# Designing a nanobody against a Frankia monooxygenase

The target is a putative quinol monooxygenase from an unclassified Frankia.

Target sequence, possibly one domain of the protein: MPPVAVMFTFSVPADKIDDAIGILGEISAAMKAEEPAVLMHVSHQRADKPGSFAFYELYPDETAFKAHGKGPIMKAAGRRLNALMEQPGKGFILSPVTGVGLPTSARP

Starting nanobody, numbered sequentially along the chain: EVQLVESGGGLVQPGRSLTLSCAASGFKKKILSAGWYRQAPGKQRELVAAIPKDGTYYADSVKGRFTISRDNAKNSIYLQMNSLRPEDTALYYCAASAWGDENTYWGQGTQVTVSS

Modelled complex:
């Protein structure tokens, strides 16, 4: 099965930025402990617009992608993060093409 | 063309119930996330309830009184509002995003007024 990447973006009000960063940290720590199949799950804050965030997500296949989405971490912390969002988050499903640092299990 | 159409708003007395409906049409890709937002005069728009890709969420101010649900067969999203209070008075918007779409789509809103 081919590898899957995701770009997910969202925004929060200025007074909720620190709360969002805290929740993102909780998600990362829990995923490190409990979801070893996920290859990358990195959150980003826009430098020019601090209330705007993005995830880059990388999975070895669609099975791992779906398991993350259905897993308890996203059901719990994802709900808390959504409570801060100004609008529904946006996402794109991507196929890896090439890269430096791309894990062997995510190579086409 | 993607459209979200809200209905079910109105004037009601405190303690009464309303059901808001959001009919979605024109989406060519799977809905990623959807929710209800509200804006009272002079205030910023706030989340009321959401169905992200996994589960449901409610603002603290409506928890236990409001229920969001989705009917995929009718392509519709509902907000059951019980025990309405004057502070629930607002213009209520349905909003959604879909996988692979850069846009967030919004309805025009439906007014809910809770007054004696």
């Amino acid at each position: 099965m081919p590898p899957v990447a995701v770009m997910f973006t969202f925004s929060v009000p200025a007074d909720k930025i620190d709360d969002a960063i805290g929740i993102l940290g909780e998600i990362s720590a829990a995923m490190k402990a409990e979801e070893p199949a996920v290859l990358m799950h990195v959150s980003h804050q826009r430098a020019d617009k601090p209330g705007s965030f993005a995830f880059y997500e990388l999975y070895p296949d669609e099975t791992a992608f779906k398991a993350h989405g259905k897993g308890p971490i996203m059901k719990a912390a994802g709900r808390r993060l959504n409570a801060l969002m100004e609008q529904p988050g946006k996402g794109f499903i991507l196929s890896p093409v090439t890269g430096v640092g791309l894990p062997t299990s995510a190579r086409p | 063309e993607v459209q979200l159409v809200e209905s079910g708003g109105g004037l009601v007395q405190p303690g009464r119930s309303l059901t808001l409906s959001c009919a979605a049409s024109g989406f060519k890709k799977k809905i990623l996330s959807a929710g209800w937002y509200r804006q009272a005069p002079g205030k910023q728009r706030e989340l009321v309830a959401a169905i992200p890709k996994d589960g449901t969420y409610y603002a603290d101010s409506v928890k236990g009184r409001f229920t969001i649900s989705r009917d995929n067969a009718k392509n519709s999203i509902y907000l059951q509002m019980n025990s309405l209070r004057p502070e629930d008075t607002a213009l209520y918007y349905c909003a959604a995003s879909a996988w692979g779409d850069e846009n967030t789509y919004w309805g025009q809103g439906t007014q809910v007024t809770v007054s004696s």

All structures and binding effects here are computed rather than measured, and may be mistaken.

## The CDR3 tip and CDR2

What happens when the nanobody takes D54K in CDR2 and W99S in CDR3? Computed binding drops sharply against the parent, the best design so far and here the starting one. The parent's W99 rests against target V6, F65, G91, F92 and I93, while its D54 only grazes target G69 and K70. The variant cannot be placed reliably. Losing the large hydrophobic ring is the likelier cause, though the mutations are not tested apart.

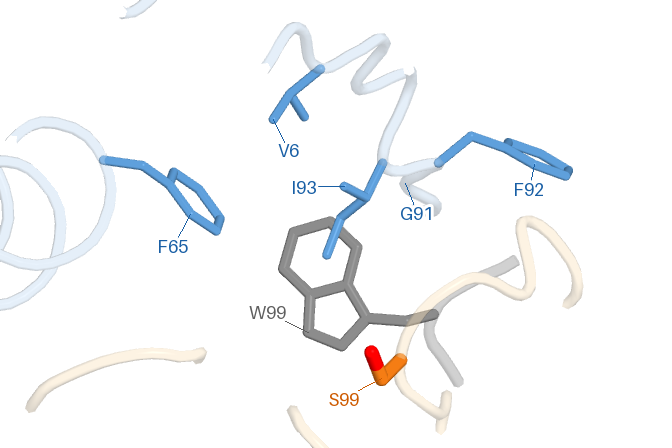
W99S overlaid on the parent's pose near target V6, F65 and I93, with the old side chain gray, the new one orange and target residues blue. Dashes in these pictures mark polar contacts in a single prediction; the text counts only contacts that most of the models share.

How do A96W and W99L fare together in CDR3? The variant is predicted to bind more weakly. Binder position 96 only brushes target P88 with either side chain, while L99 keeps just target I93 from tryptophan's patch. Leucine is hydrophobic but probably too small to span this surface.

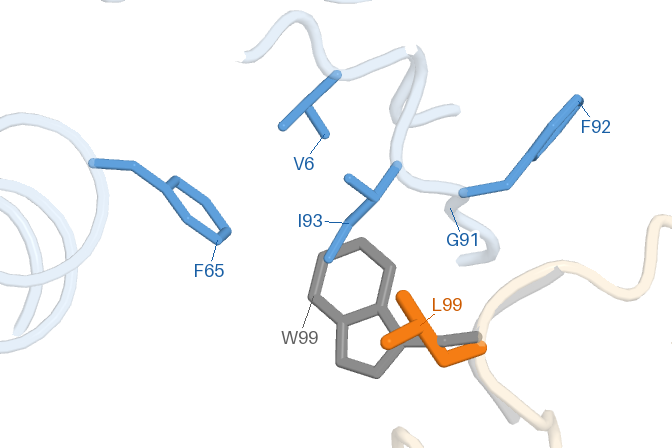
W99L beside target V6, F65, G91, F92 and I93.

What does D54S do alone? Computed binding is about unchanged, and the parent stays. Serine turns a glancing contact into a hydrogen bond with the backbone of target G69, perhaps gaining little over a bond to water.

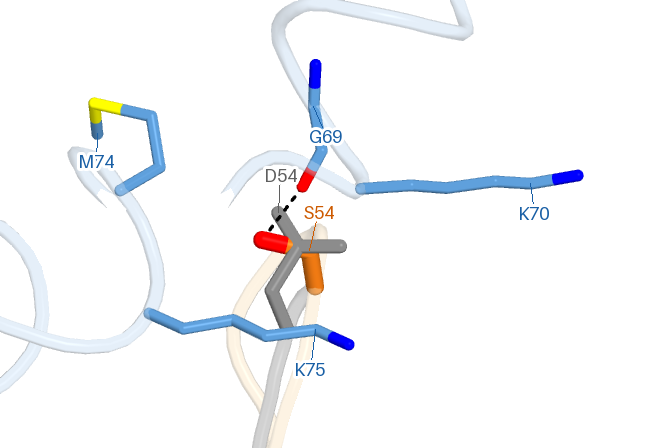
D54S near target G69, K70, M74 and K75.

What about D101L in CDR3? Computed binding goes down. Aspartate lightly touches target K90 and F92, whereas leucine finds no lasting partner, although binder T104 gains a hydrogen bond to the backbone of target P88. Losing a negative charge near the lysine may matter, but such faint contacts leave the cause uncertain.

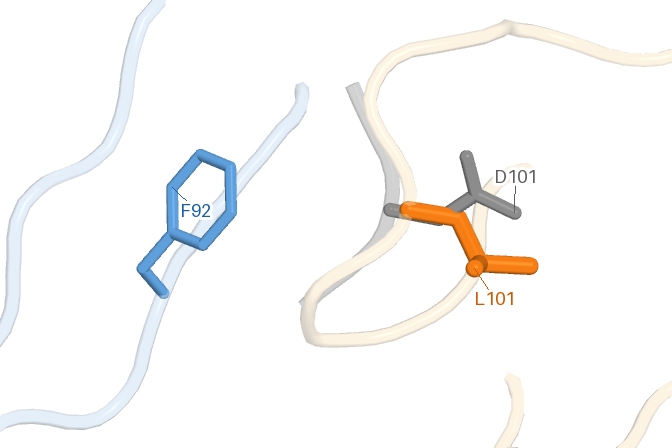
D101L near target F92.

How does W99S fare alongside D54E? This pair is predicted to bind far more weakly. Binder E54 only skims target H68, while S99 loses target V6 and F65 and scarcely reaches the rest of the patch. Other contacts shift too, and binder S97 loses its hydrogen bond to the backbone of target G89. The missing tryptophan is again the main suspect.

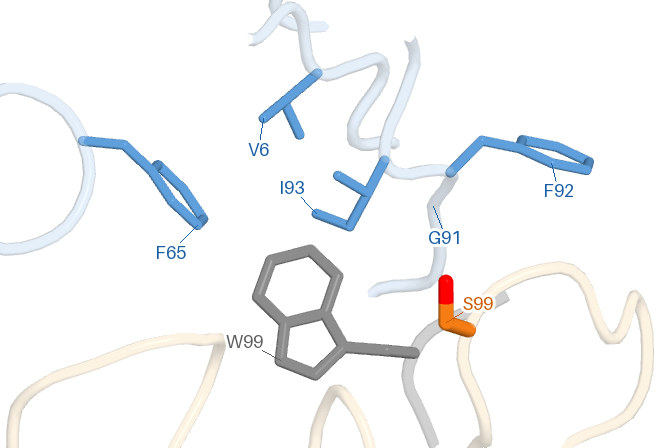
W99S with target V6, F65, G91, F92 and I93.

What follows from G100L and D101W in CDR3? Computed binding falls steeply, and no dependable pose emerges. The parent's G100 forms a backbone-to-backbone hydrogen bond with G91 in a target strand. Two bulky neighbours may disturb that pairing, but this round cannot apportion the effect.

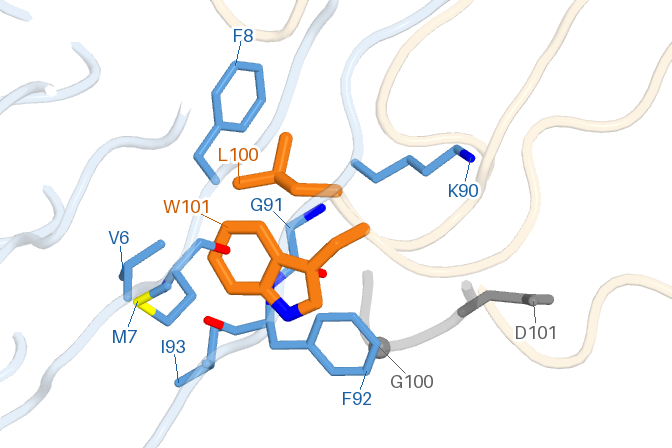
G100L and D101W overlaid on the parent's pose near target F8, K90, G91 and F92.

Do A96Y and A98S in CDR3 make a difference? Predicted binding holds about level, and neither is kept. Before and after, binder position 96 merely grazes target P88, as position 98 does target G91. Neither new side chain appears to engage the target much.

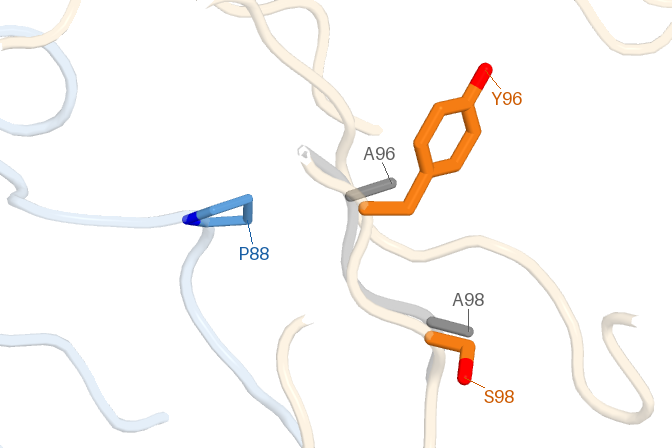
A96Y and A98S near target P88.

## The target's helical face and neighbouring loop

What do G55W and Y57W do in CDR2? The design is predicted to bind more weakly. Where glycine has no stable contact, binder W55 lies against helical target residues K75 and R79, and W57 retains tyrosine's contacts with target R79 and A83. Binder Y37, however, loses target Q87. Fitting both rings may shift the nanobody unfavourably.

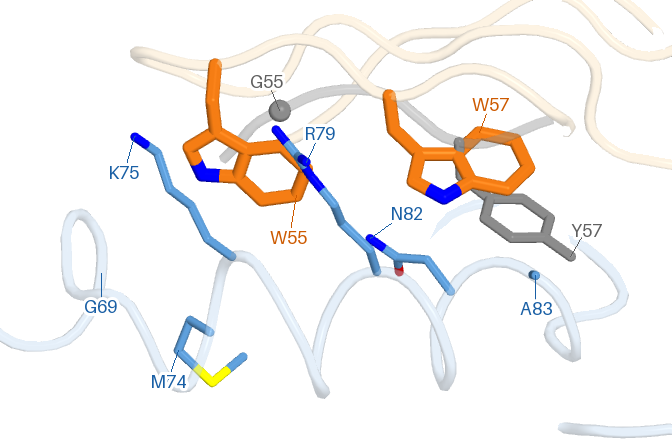
G55W and Y57W beside target K75, R79, N82 and A83.

What if G55W comes with the CDR3 mutation S97F? Computed binding goes down a long way, leaving no trustworthy pose. The parent's S97 hydrogen-bonds to the backbone of G89 in the target loop. Phenylalanine lacks the hydroxyl and may crowd that loop, though G55W could also contribute.

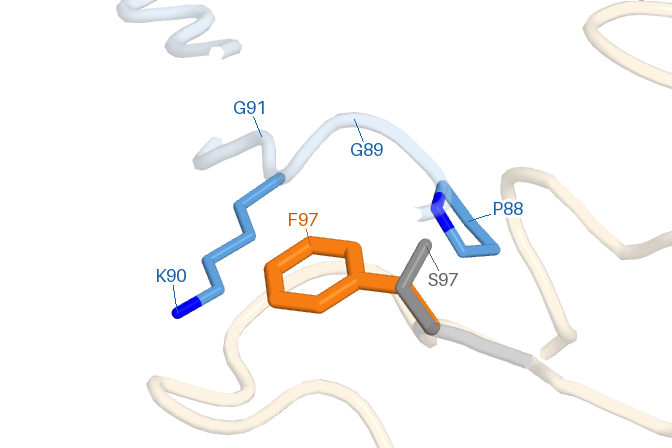
S97F with target P88, G89, K90 and G91.

How does the interface respond to E102H in CDR3? Computed binding hardly moves, so the starting design remains the parent. Both residues lie against target F92 and hydrogen-bond to target K90 through their own backbone, which suggests that the negative charge is dispensable.

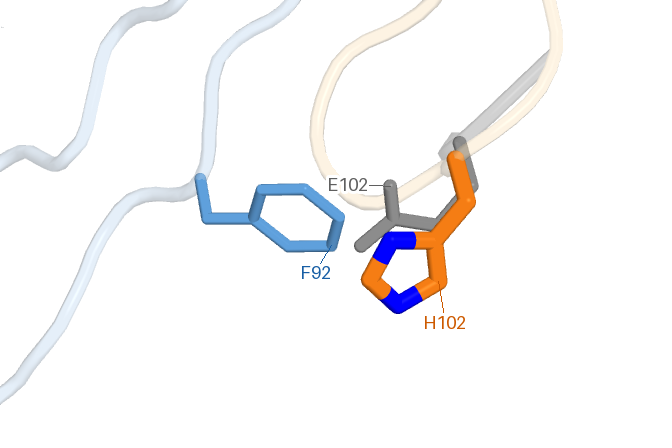
E102H beside target F92.

What comes of S33Q in CDR1? The nanobody is predicted to bind more tightly and becomes the new parent. Serine scarcely reaches target P88. Glutamine nestles against target F8 and P88 and hydrogen-bonds to target N82 and the backbone of G89. Its longer chain and amide tip seem suited to bridging the helix and loop.

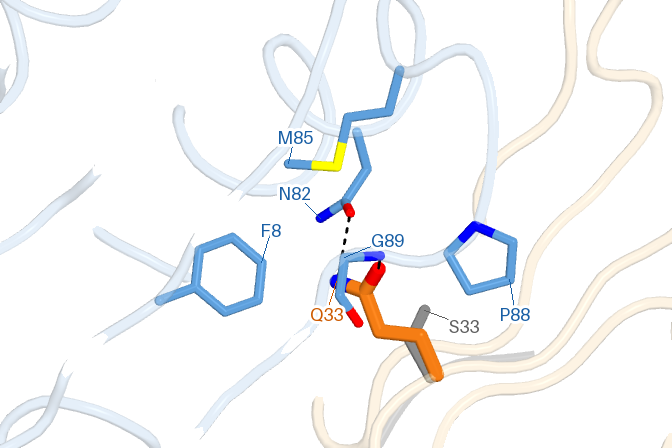
S33Q among target F8, N82, M85, P88 and G89.

What happens on adding T56P in CDR2 and T104V in CDR3? Computed binding goes up, and both join S33Q in the parent. Valine keeps threonine's contacts with target Q87 and P88 and adds K90, plausibly suiting their nonpolar portions. Proline gives up a faint contact with target R79, so any benefit may come from stiffening CDR2.

The gain comes despite binder E102 losing its backbone bond to target K90 and binder K63 approaching the like-charged target R79. Neither mutation can be credited alone.

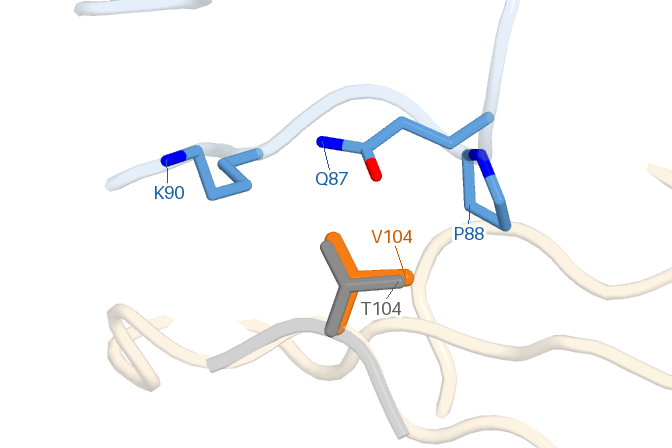
T104V beside target Q87, P88 and K90.

## CDR1 and CDR2 around target F8 and N82

How do L32A in CDR1 and P52Y in CDR2 affect this parent? Together they lower computed binding. Tyrosine reaches target N82, where this parent's proline makes no lasting contact, but alanine gives up leucine's hold on target F8 and K90. Binder W99 also trades target F65 for F8. The lost hydrophobic packing may outweigh the additions.

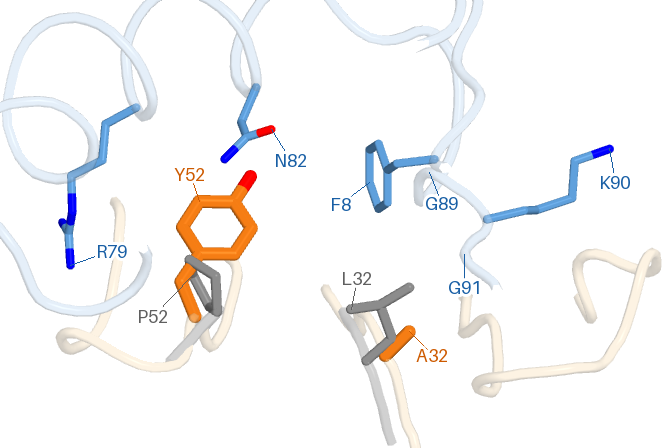
L32A and P52Y near target F8, N82 and K90.

What is the effect of Q33Y? The variant is predicted to bind more weakly. Tyrosine still hydrogen-bonds to target N82 and touches P88, but it loses target F8 and the bond to the G89 backbone. A rigid ring apparently cannot reproduce glutamine's bridge.

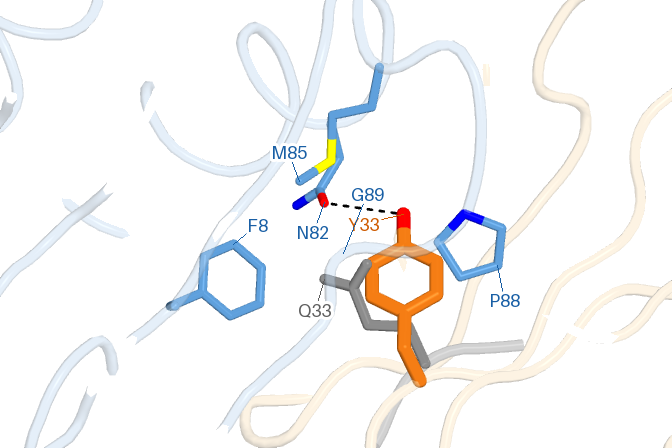
Q33Y among target F8, N82, M85, P88 and G89.

Does D54N change anything? Predicted binding stays much the same, and the parent is retained. Aspartate rests against target G69, while asparagine hydrogen-bonds to that residue's backbone and touches target K75. As with serine, a new bond here brings no clear advantage.

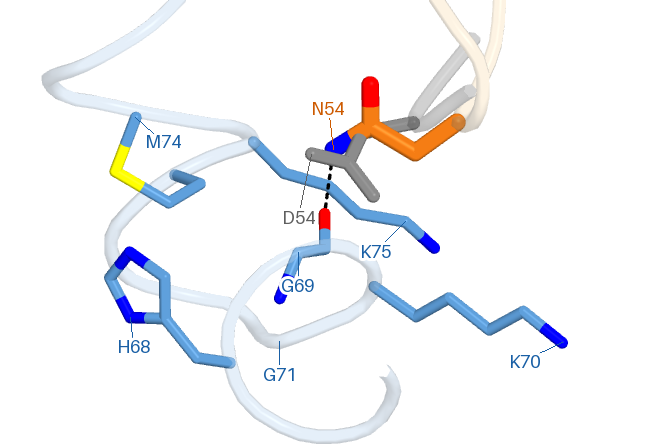
D54N near target H68, G69, K70 and K75.

And Y57E? Computed binding is essentially level, so the mutation is not carried forward. Glutamate keeps tyrosine's contacts with target R79 and N82 but loses G78, and binder K63 no longer sits close to target R79. A better charge balance may offset the smaller packing surface.

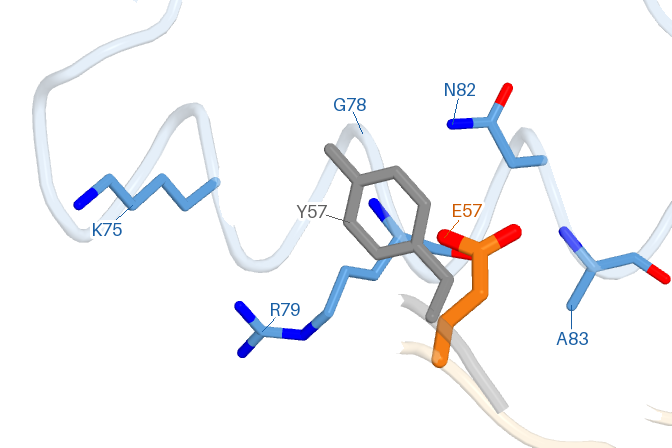
Y57E beside target G78, R79, N82 and A83.

## The target's strand and helix

What does W99N do by itself? Computed binding drops sharply. Of the target residues that tryptophan covers, asparagine retains only I93, and regaining the bond from binder E102 to target K90 does not compensate. This round isolates position 99 and supports the inference that the patch needs a broad hydrophobic ring.

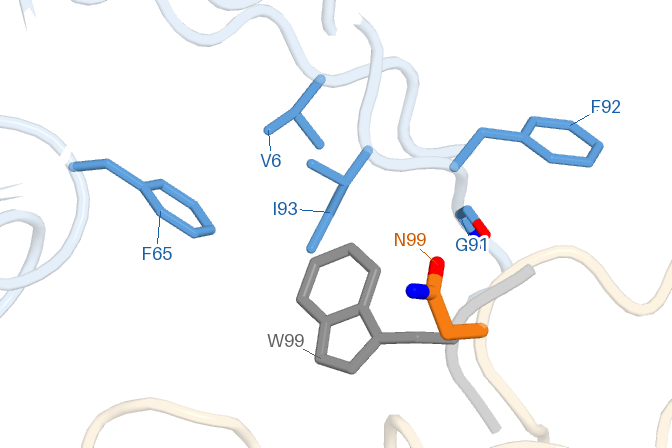
W99N with target V6, F65, G91, F92 and I93.

How does G100P fare? It is predicted to bind far more weakly, with no reliable placement on the target. Proline has no backbone NH and restricts the loop's shape, and either feature could break glycine's backbone pairing with target G91.

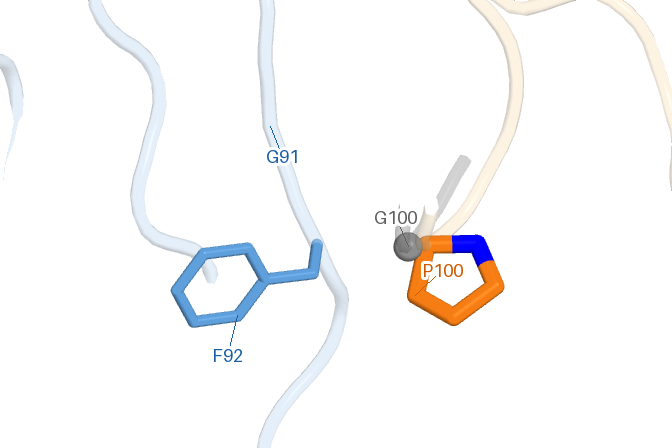
G100P near target G91 and F92.

What results from G55N with G100N? Computed binding goes up, and both mutations are kept. Binder N100 preserves the backbone pairing with target G91, adds packing against F92 and hydrogen-bonds to the I93 backbone. Binder N55, replacing a glycine with no steady partner, hydrogen-bonds to the backbone of target K75 and to R79, which it also lies against. Compact amides seem to suit both sites, but their separate contributions are unknown.

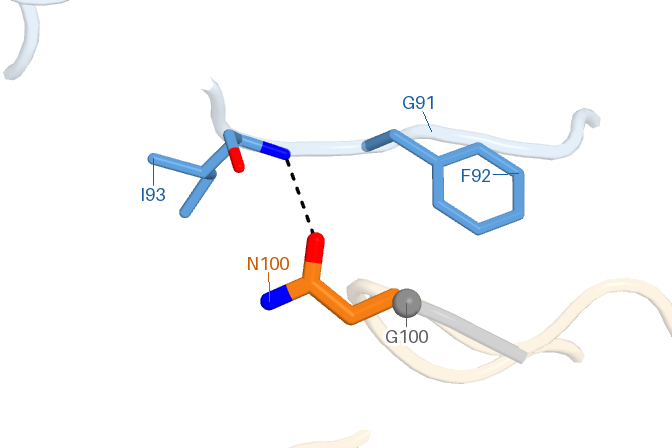
G100N beside target G91, F92 and I93.

## The whole interface

The best design carries S33Q, G55N, T56P, G100N and T104V. It is predicted to bind far more tightly than the start, with a confidently modelled interface.

Its sequence: EVQLVESGGGLVQPGRSLTLSCAASGFKKKILQAGWYRQAPGKQRELVAAIPKDNPYYADSVKGRFTISRDNAKNSIYLQMNSLRPEDTALYYCAASAWNDENVYWGQGTQVTVSS

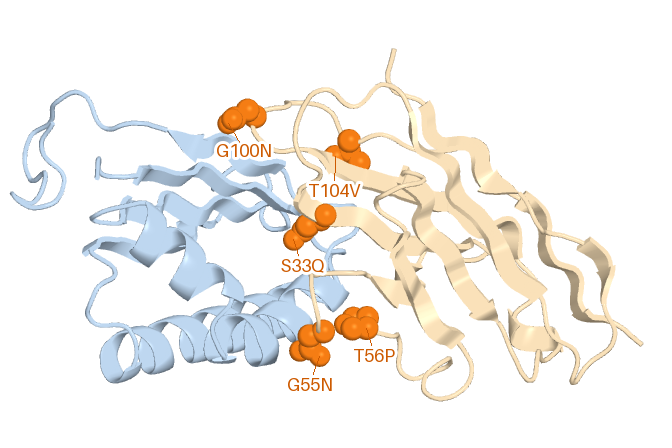
The final complex, with the target pale blue, the binder pale orange and side chains that differ from the start shown as orange spheres.

Along the target's strands, the predictions favour tryptophan at binder position 99, covering target V6, F65 and G91 to I93. Binder position 100 should preserve backbone pairing with target G91, as glycine and asparagine do. Keeping binder D101 is favoured over leucine, for unclear reasons.

Around target F8 and the loop, they favour glutamine at binder position 33. Paired mutations also point, less directly, to leucine at 32, a small hydrogen-bonding serine at 97 and valine at 104, while binder Y37 and W106 supply untested framework contacts. Facing the helix, the preferred design has N55 and P56, and binder position 57 accepts tyrosine or glutamate.

The predictions argue against shrinking binder W99, placing proline at 100 or putting tyrosine in place of Q33. Bulky hydrophobic residues at binder positions 55, 97 and 100 also look unfavourable, though each is tried only alongside another mutation.